# Minibinder against a Solirubrobacterales nucleotidyltransferase domain

The starting design was a helical, 67-residue minibinder that lay with its first two helices against the target, a nucleotidyltransferase domain-containing protein from a Solirubrobacterales bacterium. Binding was never measured, and every structure and outcome here came from a prediction model.

Target sequence: MRVMAKLDDRSPSVELTEESLARLAAAFDRDGVVSASLIGSQATGAAGPLSDIDLAVWLDPELDRGLDLQLNLIATASRALATDEVDLVILNDAPPLLRQRAIASQRVVLDRDPKARLRLEARALIEYLDTKPLRAELARGLGNRLAEGRFGRP

Starting binder sequence: MSEEKRRILARKMRRAAKKAVLAGIPSEEEGEEFKRYYEKQAGKNPEYSRIFNEGAREFAEKFRKNQ

In silico complex, binder last:
């Protein structure tokens, strides 16, 4: 993965700078958006040369949300970041495991309503716990955290 | 659906295939959950389902070659 970067490049696929993130945040700073985040490899710093830019949004629960809105948001992000290598998940509609993975890796770049975001994330955690075989997952997760010394938090 | 949105969805399905393959490496359960989520977004449209399946095969092959 580092070979292309070491060769001083023909063209990196995307460079996420403070300036490009500010353009993204400005593009999503509108009614109906609770928050927008980087997730996945770009958020954790594990991005390679072919890594997508993965985004997550929390939207107002009262919005009518469908595939068309998701595609519009992807188009908006692509324009703000000047790249087609963008994907986006609307966290309100994602399955519980996907939501928890996104939240665990997220780097918030726009937080229009922090109280609403925290409430949505708390509800998402409850739904995650309700949709798994609770006994098996709790035993594995708790045992792993205790062995690693991480009490009370992922 | 507009031609722009059709292109975005097709690209999303190819990316979804990569993500589902990667999610399945550490956990089959996670890979399957991601696959079901993205298949739902393809709906019953054979074109988007084909794009997803071809992408998954192609990416899995690339992953094996680069080990």
């Amino acid at each position: 993965m580092r070979v292309m970067a070491k060769l001083d490049d023909r063209s990196p696929s995307v460079e996420l700078t403070e300036e490009s993130l500010a353009r993204l945040a400005a593009a999503f700073d509108r009614d109906g958006v609770v928050s927008a985040s980087l997730i996945g490899s770009q958020a954790t710093g594990a991005a390679g040369p072919l890594s997508d830019i993965d985004l997550a949004v929390w939207l107002d629960p009262e919005l009518d949300r469908g595939l068309d809105l998701q595609l519009n948001l992807i188009a908006t992000a692509s324009r703000a970041l000047a790249t087609d290598e963008v994907d986006l998940v609307i966290l309100n509609d994602a399955p519980p495991l996907l939501r928890q993975r996104a939240i665990a890796s997220q780097r918030v770049v726009l937080d229009r309503d922090p109280k609403a975001r925290l409430r949505l994330e708390a509800r998402a955690l409850i739904e995650y716990l309700d949709t798994k075989p609770l006994r098996a997952e709790l035993a594995r997760g708790l045992g792993n955290r205790l062995a690693e010394g991480r009490f009370g938090r992922p | 659906m507009s031609e722009e949105k059709r292109r975005i969805l097709a690209r999303k399905m190819r990316r979804a295939a990569k993500k589902a393959v990667l999610a399945g490496i550490p956990s089959e359960e996670e890979g399957e959950e991601f696959k079901r989520y993205y298949e739902k977004q393809a709906g019953k449209n054979p074109e988007y389902s084909r794009i997803f399946n071809e992408g998954a095969r192609e990416f899995a092959e690339k992953f094996r070659k680069n080990q």

On helix 1, binder Lys5, Ile8 and Leu9 covered a greasy stretch of target helix formed by Leu67, Leu71, Ile74 and Ala75. Binder Arg11, Lys12, Arg15 and Lys19 faced an acidic patch made of target Asp52, Asp54, Asp84, Glu85 and Asp87. On helix 2, binder Glu30, Glu33, Phe34 and Tyr37 rested on target Ala94, Pro95, Leu97, Leu98 and Arg101. Each candidate carried swaps in the binder and was compared with the best design so far.

Candidate 1. K5H/K12Q/R15I was flagged for a predicted loss of affinity. Binder His5 kept the hydrogen bond to target Asn72 but lost lysine's salt bridge to Asp68. Gln12 gave up the salt bridge to target Asp87, lying against Ile74 and bonding to the Val86 backbone. Ile15 touched target Asp52 and Asp87, but could not reproduce arginine's salt bridges to Asp52 and Glu85 or its backbone hydrogen bonds. Removing so much positive charge opposite an acidic surface was a likely cause, though no single swap could be blamed.

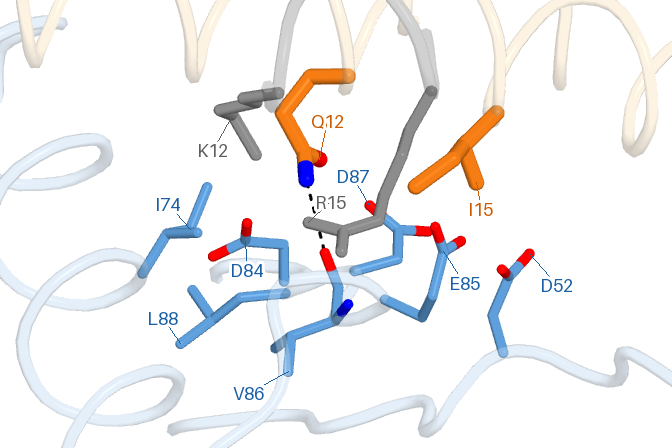
R15I and K12Q near target Asp52, Ile74, Glu85 and Asp87, with old side chains in gray, new ones in orange and target residues in blue. The close-ups each come from a single predicted structure, whose polar contacts are dashed; the text follows the consensus of the predictions, so the two can differ.

Candidate 2. With M1T/R15D in the binder, binding was predicted to weaken sharply, and the model could not place the binder reliably. Binder Met1 had only grazed target Leu71, whereas Arg15 had paired with target Asp52 and Glu85. An aspartate there would face like charges, making it the more plausible culprit.

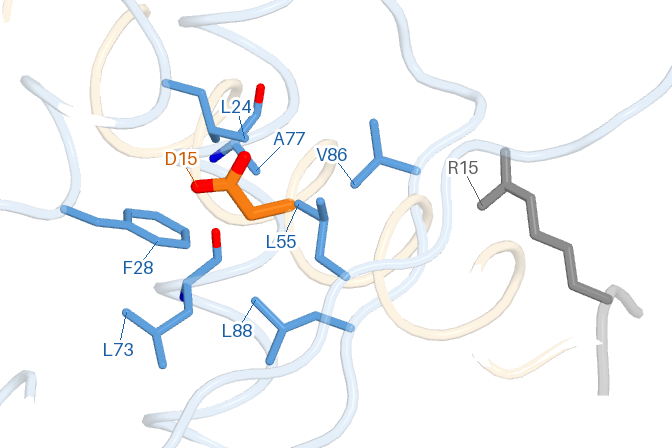
R15D overlaid on the earlier pose, with target Leu55, Leu73, Val86 and Leu88 among the residues drawn.

Candidate 3. For K44G, predicted binding was lower. Binder position 44 lay in a loop and had no lasting contact with the target as either residue. The distant salt bridge from binder Glu4 to target Arg79 disappeared. Glycine may have loosened the loop, but the local contacts offered no explanation.

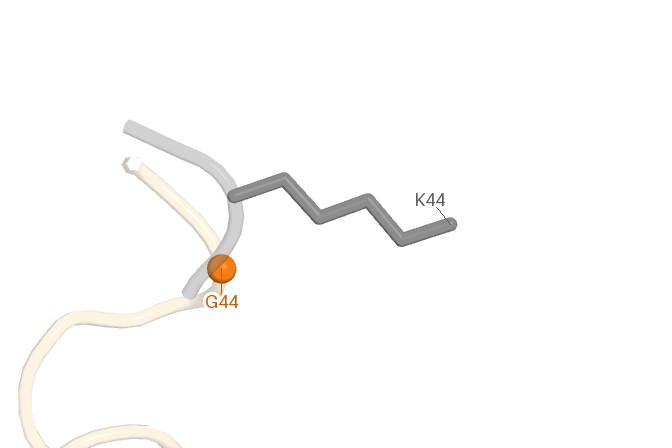
K44G with the old binder overlaid on the new pose and no target residue near enough to draw.

Candidate 4. The predicted change for I8Y/R15Q/Q41H was a large decrease in binding, with no dependable pose. Binder Ile8 had fitted against target Leu71, Ile74 and Ala75, where tyrosine may have been too bulky. Glutamine at 15 could offer hydrogen bonds but no charge for target Asp52 and Glu85. Binder Gln41 had only brushed target Leu67 and Gln70.

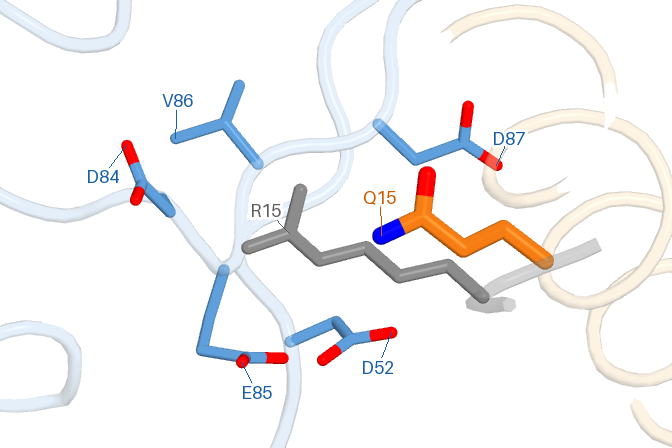
R15Q beside target Asp52, Asp84, Glu85, Val86 and Asp87.

Candidate 5. Introducing K5H/R6K/E30L increased predicted affinity, and this became the best design so far. Binder His5 lay against target Asp68 and Leu71 and still bonded to Asn72, while position 6 stayed off the interface. Leu30 remained on target Leu97 but lost glutamate's salt bridge to Arg101. Leucine plausibly suited that hydrophobic neighbor better, although the swaps were not separated. The salt bridges from binder positions 5 and 30 appeared dispensable.

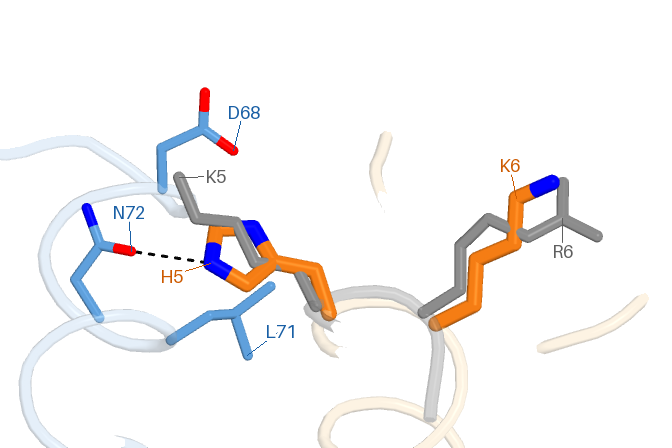
K5H and R6K, shown with target Asp68, Leu71 and Asn72.

Candidate 6. R36E was flagged for an expected drop in affinity. Neither arginine nor glutamate at this position on binder helix 2 held a contact with the target. The swap made the binder more negative near an acidic site, but the contacts did not account for the result.

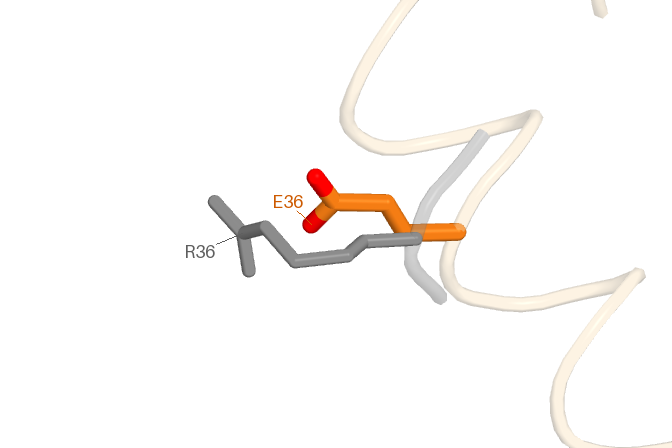
R36E, with no target residue close enough to appear.

Candidate 7. If R15I/R36E went into the binder, binding was expected to weaken. Binder Ile15 touched only target Asp87, forfeiting the salt bridges to Asp52 and Glu85, while Arg11 picked up some packing against target Glu85. Binder Glu36 again made no stable contact. Because R36E had already fared worse alone, the cost of losing Arg15 could not be separated out.

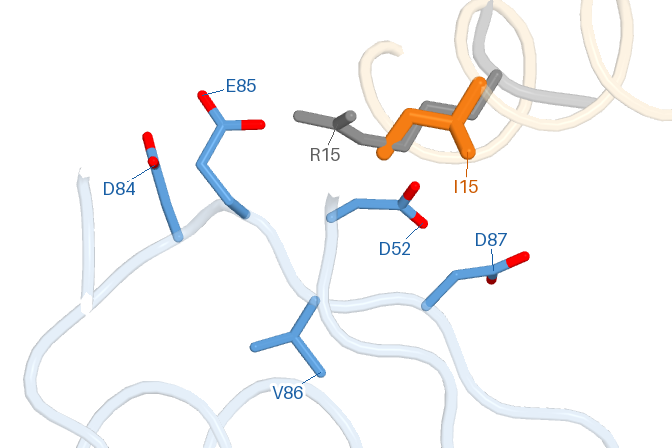
R15I opposite target Asp52, Asp84, Glu85 and Asp87.

Candidate 8. For L9I/K12N, computed binding was much lower, and the binder had no trustworthy placement. Binder Leu9 had packed against target Leu67 and Leu71, and isoleucine, branching nearer the backbone, may have fitted less well. Lys12 had reached target Gln70, Asp87 and the Leu88 backbone. Asparagine was perhaps too short to reach across that gap.

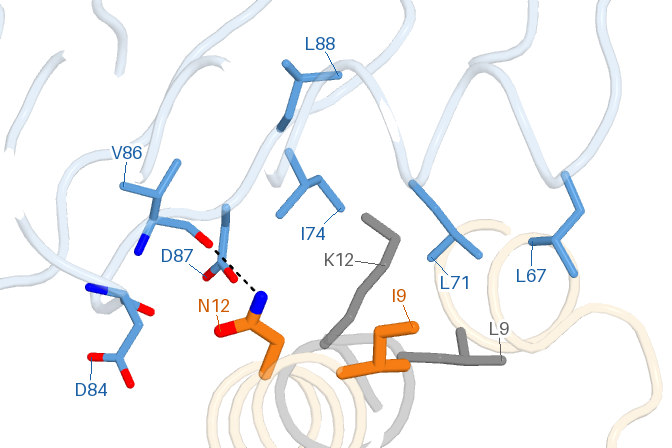
K12N and L9I near target Leu67, Leu71, Ile74, Asp87 and Leu88.

Candidate 9. The modelled effect of E4V/I8S/R11Y was a steep decrease in binding, leaving the pose uncertain. The swaps removed the charges that had paired binder Glu4 with target Arg79 and binder Arg11 with target Asp84. They also put a small polar serine where Ile8 had covered target Leu71, Ile74 and Ala75. Any of these could have undermined helix 1.

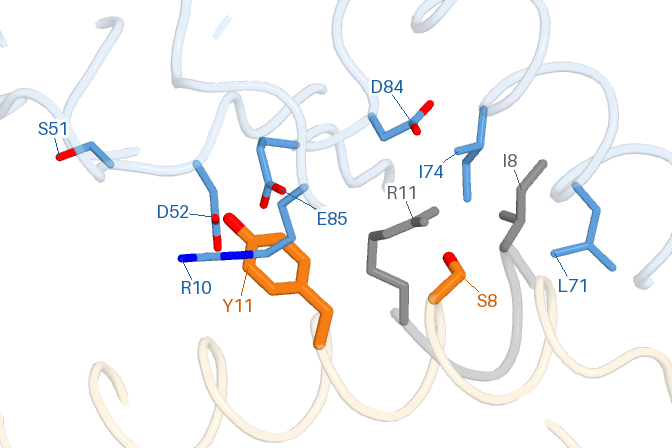
R11Y and I8S overlaid on the earlier pose, near target Leu71, Ile74, Asp84 and Glu85.

Candidate 10. Introducing R11E/Y37N greatly decreased predicted affinity. Binder Glu11 lost contact with target Asp84, as might be expected of two negative charges. Tyr37 had spread across target Val89, Pro95 and Leu98, but the smaller asparagine reached only Pro95. Hydrogen bonds from binder Lys12 and Gln41 to target Gln70 also vanished, so both helices lost contacts.

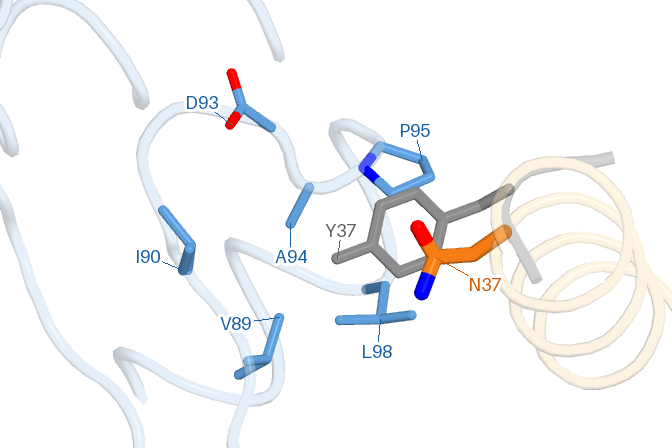
Y37N beside target Val89, Ala94, Pro95 and Leu98.

Candidate 11. E4D/Y37K was flagged for a large predicted loss of affinity, and no convincing pose emerged. Aspartate kept the charge of binder Glu4 but had less reach toward target Arg79. Lysine replaced the ring of Tyr37 with a flexible, charged chain over target Val89, Pro95 and Leu98. Together with candidate 10, this suggested that the patch preferred a broad aromatic side chain.

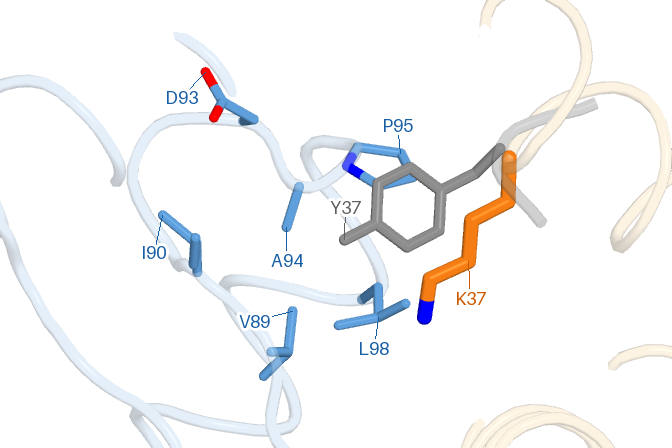
Y37K overlaid on the earlier pose, with target Val89, Ile90, Pro95 and Leu98.

Candidate 12. With K12Q/R36E in the binder, binding was predicted to improve, and both swaps were carried forward. Binder Gln12 traded lysine's salt bridge and hydrogen bonds for packing against target Ile74 and Asp87 and a bond to the Val86 backbone. Glu36 now touched target Pro95. Binder Leu30 also reached target Leu98, and Tyr37 gained hydrogen bonds to target Gln70 and the Ile90 backbone. Since R36E alone had hurt the same parent design, the gain probably came from Gln12 or from the pairing, which may have seated helix 2 more closely. K12Q had also been in candidate 1, but there Arg15 was missing.

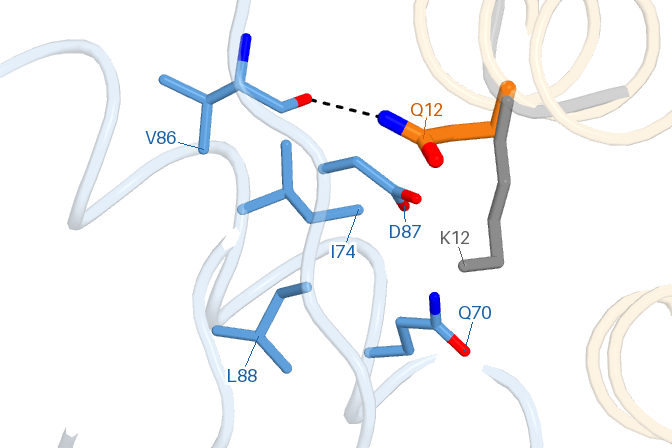
K12Q among target Gln70, Ile74, Val86, Asp87 and Leu88.

Candidate 13. For E4H/E29K, predicted binding was far lower. Binder position 4 had only marginal contact before and after, while Lys29 merely skimmed target Leu97, against which Glu29 had packed. The binder shifted: Ile8 left target Ala75, and Arg15 lost its bond to the target Asp84 backbone while gaining contact with Asp87. Lysine may have been unwelcome near basic target residues such as Lys132, though neither swap was tried alone.

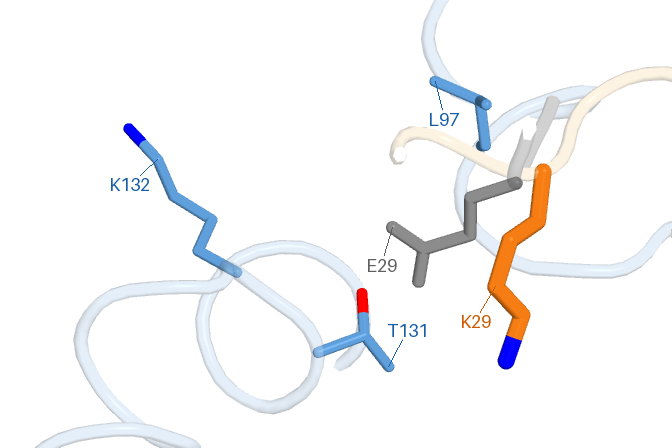
E29K near target Leu97, Thr131 and Lys132.

Candidate 14. The computed change for K19E/E33Y was a large decrease in binding, with no reliable pose. Binder Lys19 had formed salt bridges with target Asp52, Asp54 and Asp87, which would tend to repel glutamate. Glu33 had accepted hydrogen bonds from the backbone of target Leu97 and Leu98, near the start of a helix. A carboxylate suits such exposed backbone amides, and tyrosine was unlikely to replace it.

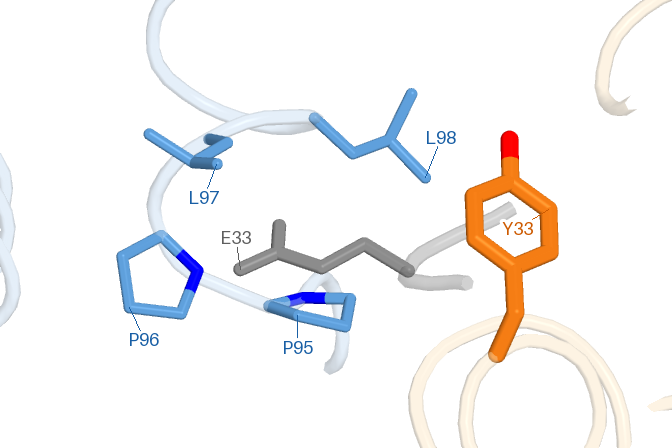
E33Y overlaid on the earlier pose, beside target Pro95, Pro96, Leu97 and Leu98.

Candidate 15. Introducing H5V/I8W/Q41Y sharply decreased predicted affinity and left the binder without a credible placement. Valine could not make the hydrogen bond that binder His5 had made to target Asn72. Tryptophan at 8 may have crowded target Leu71, Ile74 and Ala75, and tyrosine added bulk where binder Gln41 had rested on target Gln70.

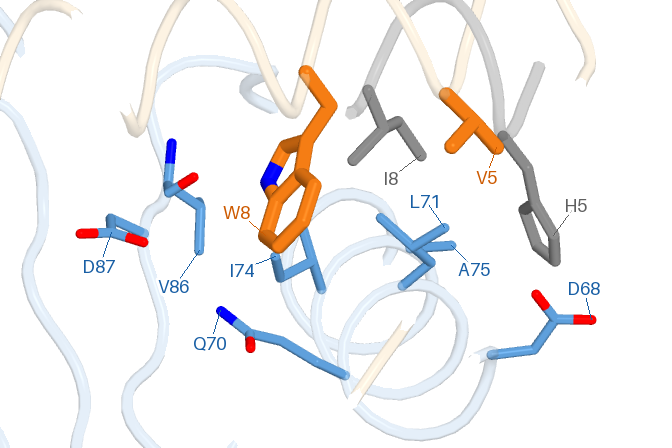
I8W and H5V overlaid on the earlier pose, near target Asp68, Leu71, Ile74 and Ala75.

Candidate 16. F63W was flagged for a predicted gain in affinity and was kept. Position 63, on binder helix 3, had no sustained target contact with either ring. Elsewhere, binder Gln12 gained a hydrogen bond to target Asp87. Tryptophan might have altered the packing of the binder's own helices, but no direct contact explained the improvement.

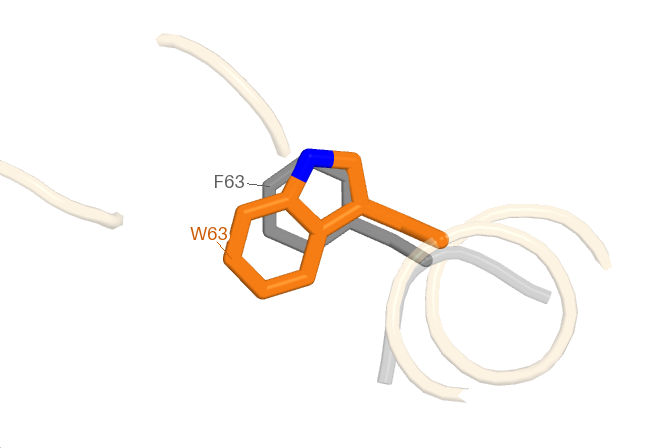
F63W with the old binder overlaid on the new pose and no target residue within drawing range.

Candidate 17. If E36H/Y38L went into the binder, binding was expected to weaken greatly, and the model settled on no clear pose. Binder Glu36 had touched target Pro95, while Tyr38 had both packed against and hydrogen-bonded to target Asp87. Leucine would leave a nonpolar group beside that carboxylate, a plausible cost, though histidine may have contributed too.

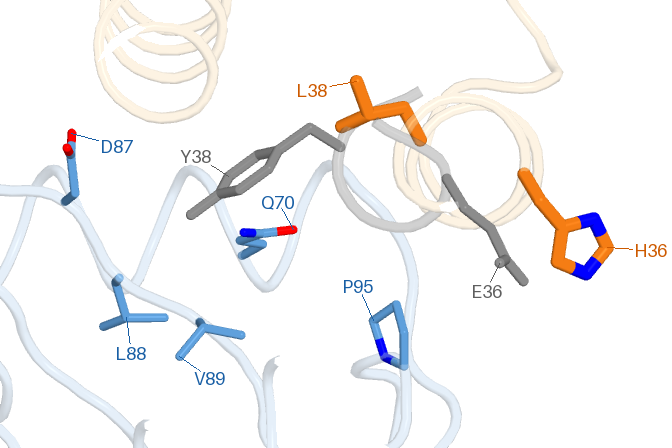
Y38L and E36H near target Gln70, Asp87, Val89 and Pro95.

The best design overall was candidate 16, carrying K5H/R6K/K12Q/E30L/R36E/F63W. Its predicted binding was far better than that of the starting design, and its interface was modelled with confidence.

Final binder sequence: MSEEHKRILARQMRRAAKKAVLAGIPSEELGEEFKEYYEKQAGKNPEYSRIFNEGAREFAEKWRKNQ

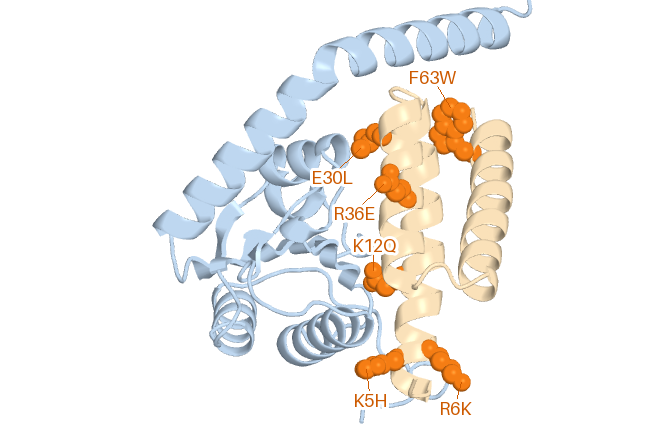
The final complex, with the target in pale blue, the binder in pale orange and side chains that differ from the start as orange spheres.

The predictions favored a binder that matched three parts of the target, though most evidence came from combined swaps. At the acidic patch, they favored positive side chains at binder positions 11, 15 and 19, with Arg15 reaching both carboxylates and backbone, and neutral hydrogen-bond donors, Gln12 and Tyr38, for target Asp87. On the helix around target Leu71, they favored medium-sized aliphatic residues, Ile8 and Leu9, with His5 bonding to target Asn72. Around target Pro95 to Leu98, they favored hydrophobic Leu30 and Phe34, a carboxylate at 33 for the backbone, and tyrosine at 37. Away from the interface, they preferred tryptophan to phenylalanine at 63 and lysine to glycine at 44. The changes to avoid, by these predictions, were acidic residues at 11, 15 or 19, any replacement of Arg15, aromatic or small polar residues at 8, and loss of the tyrosines at 37 and 38.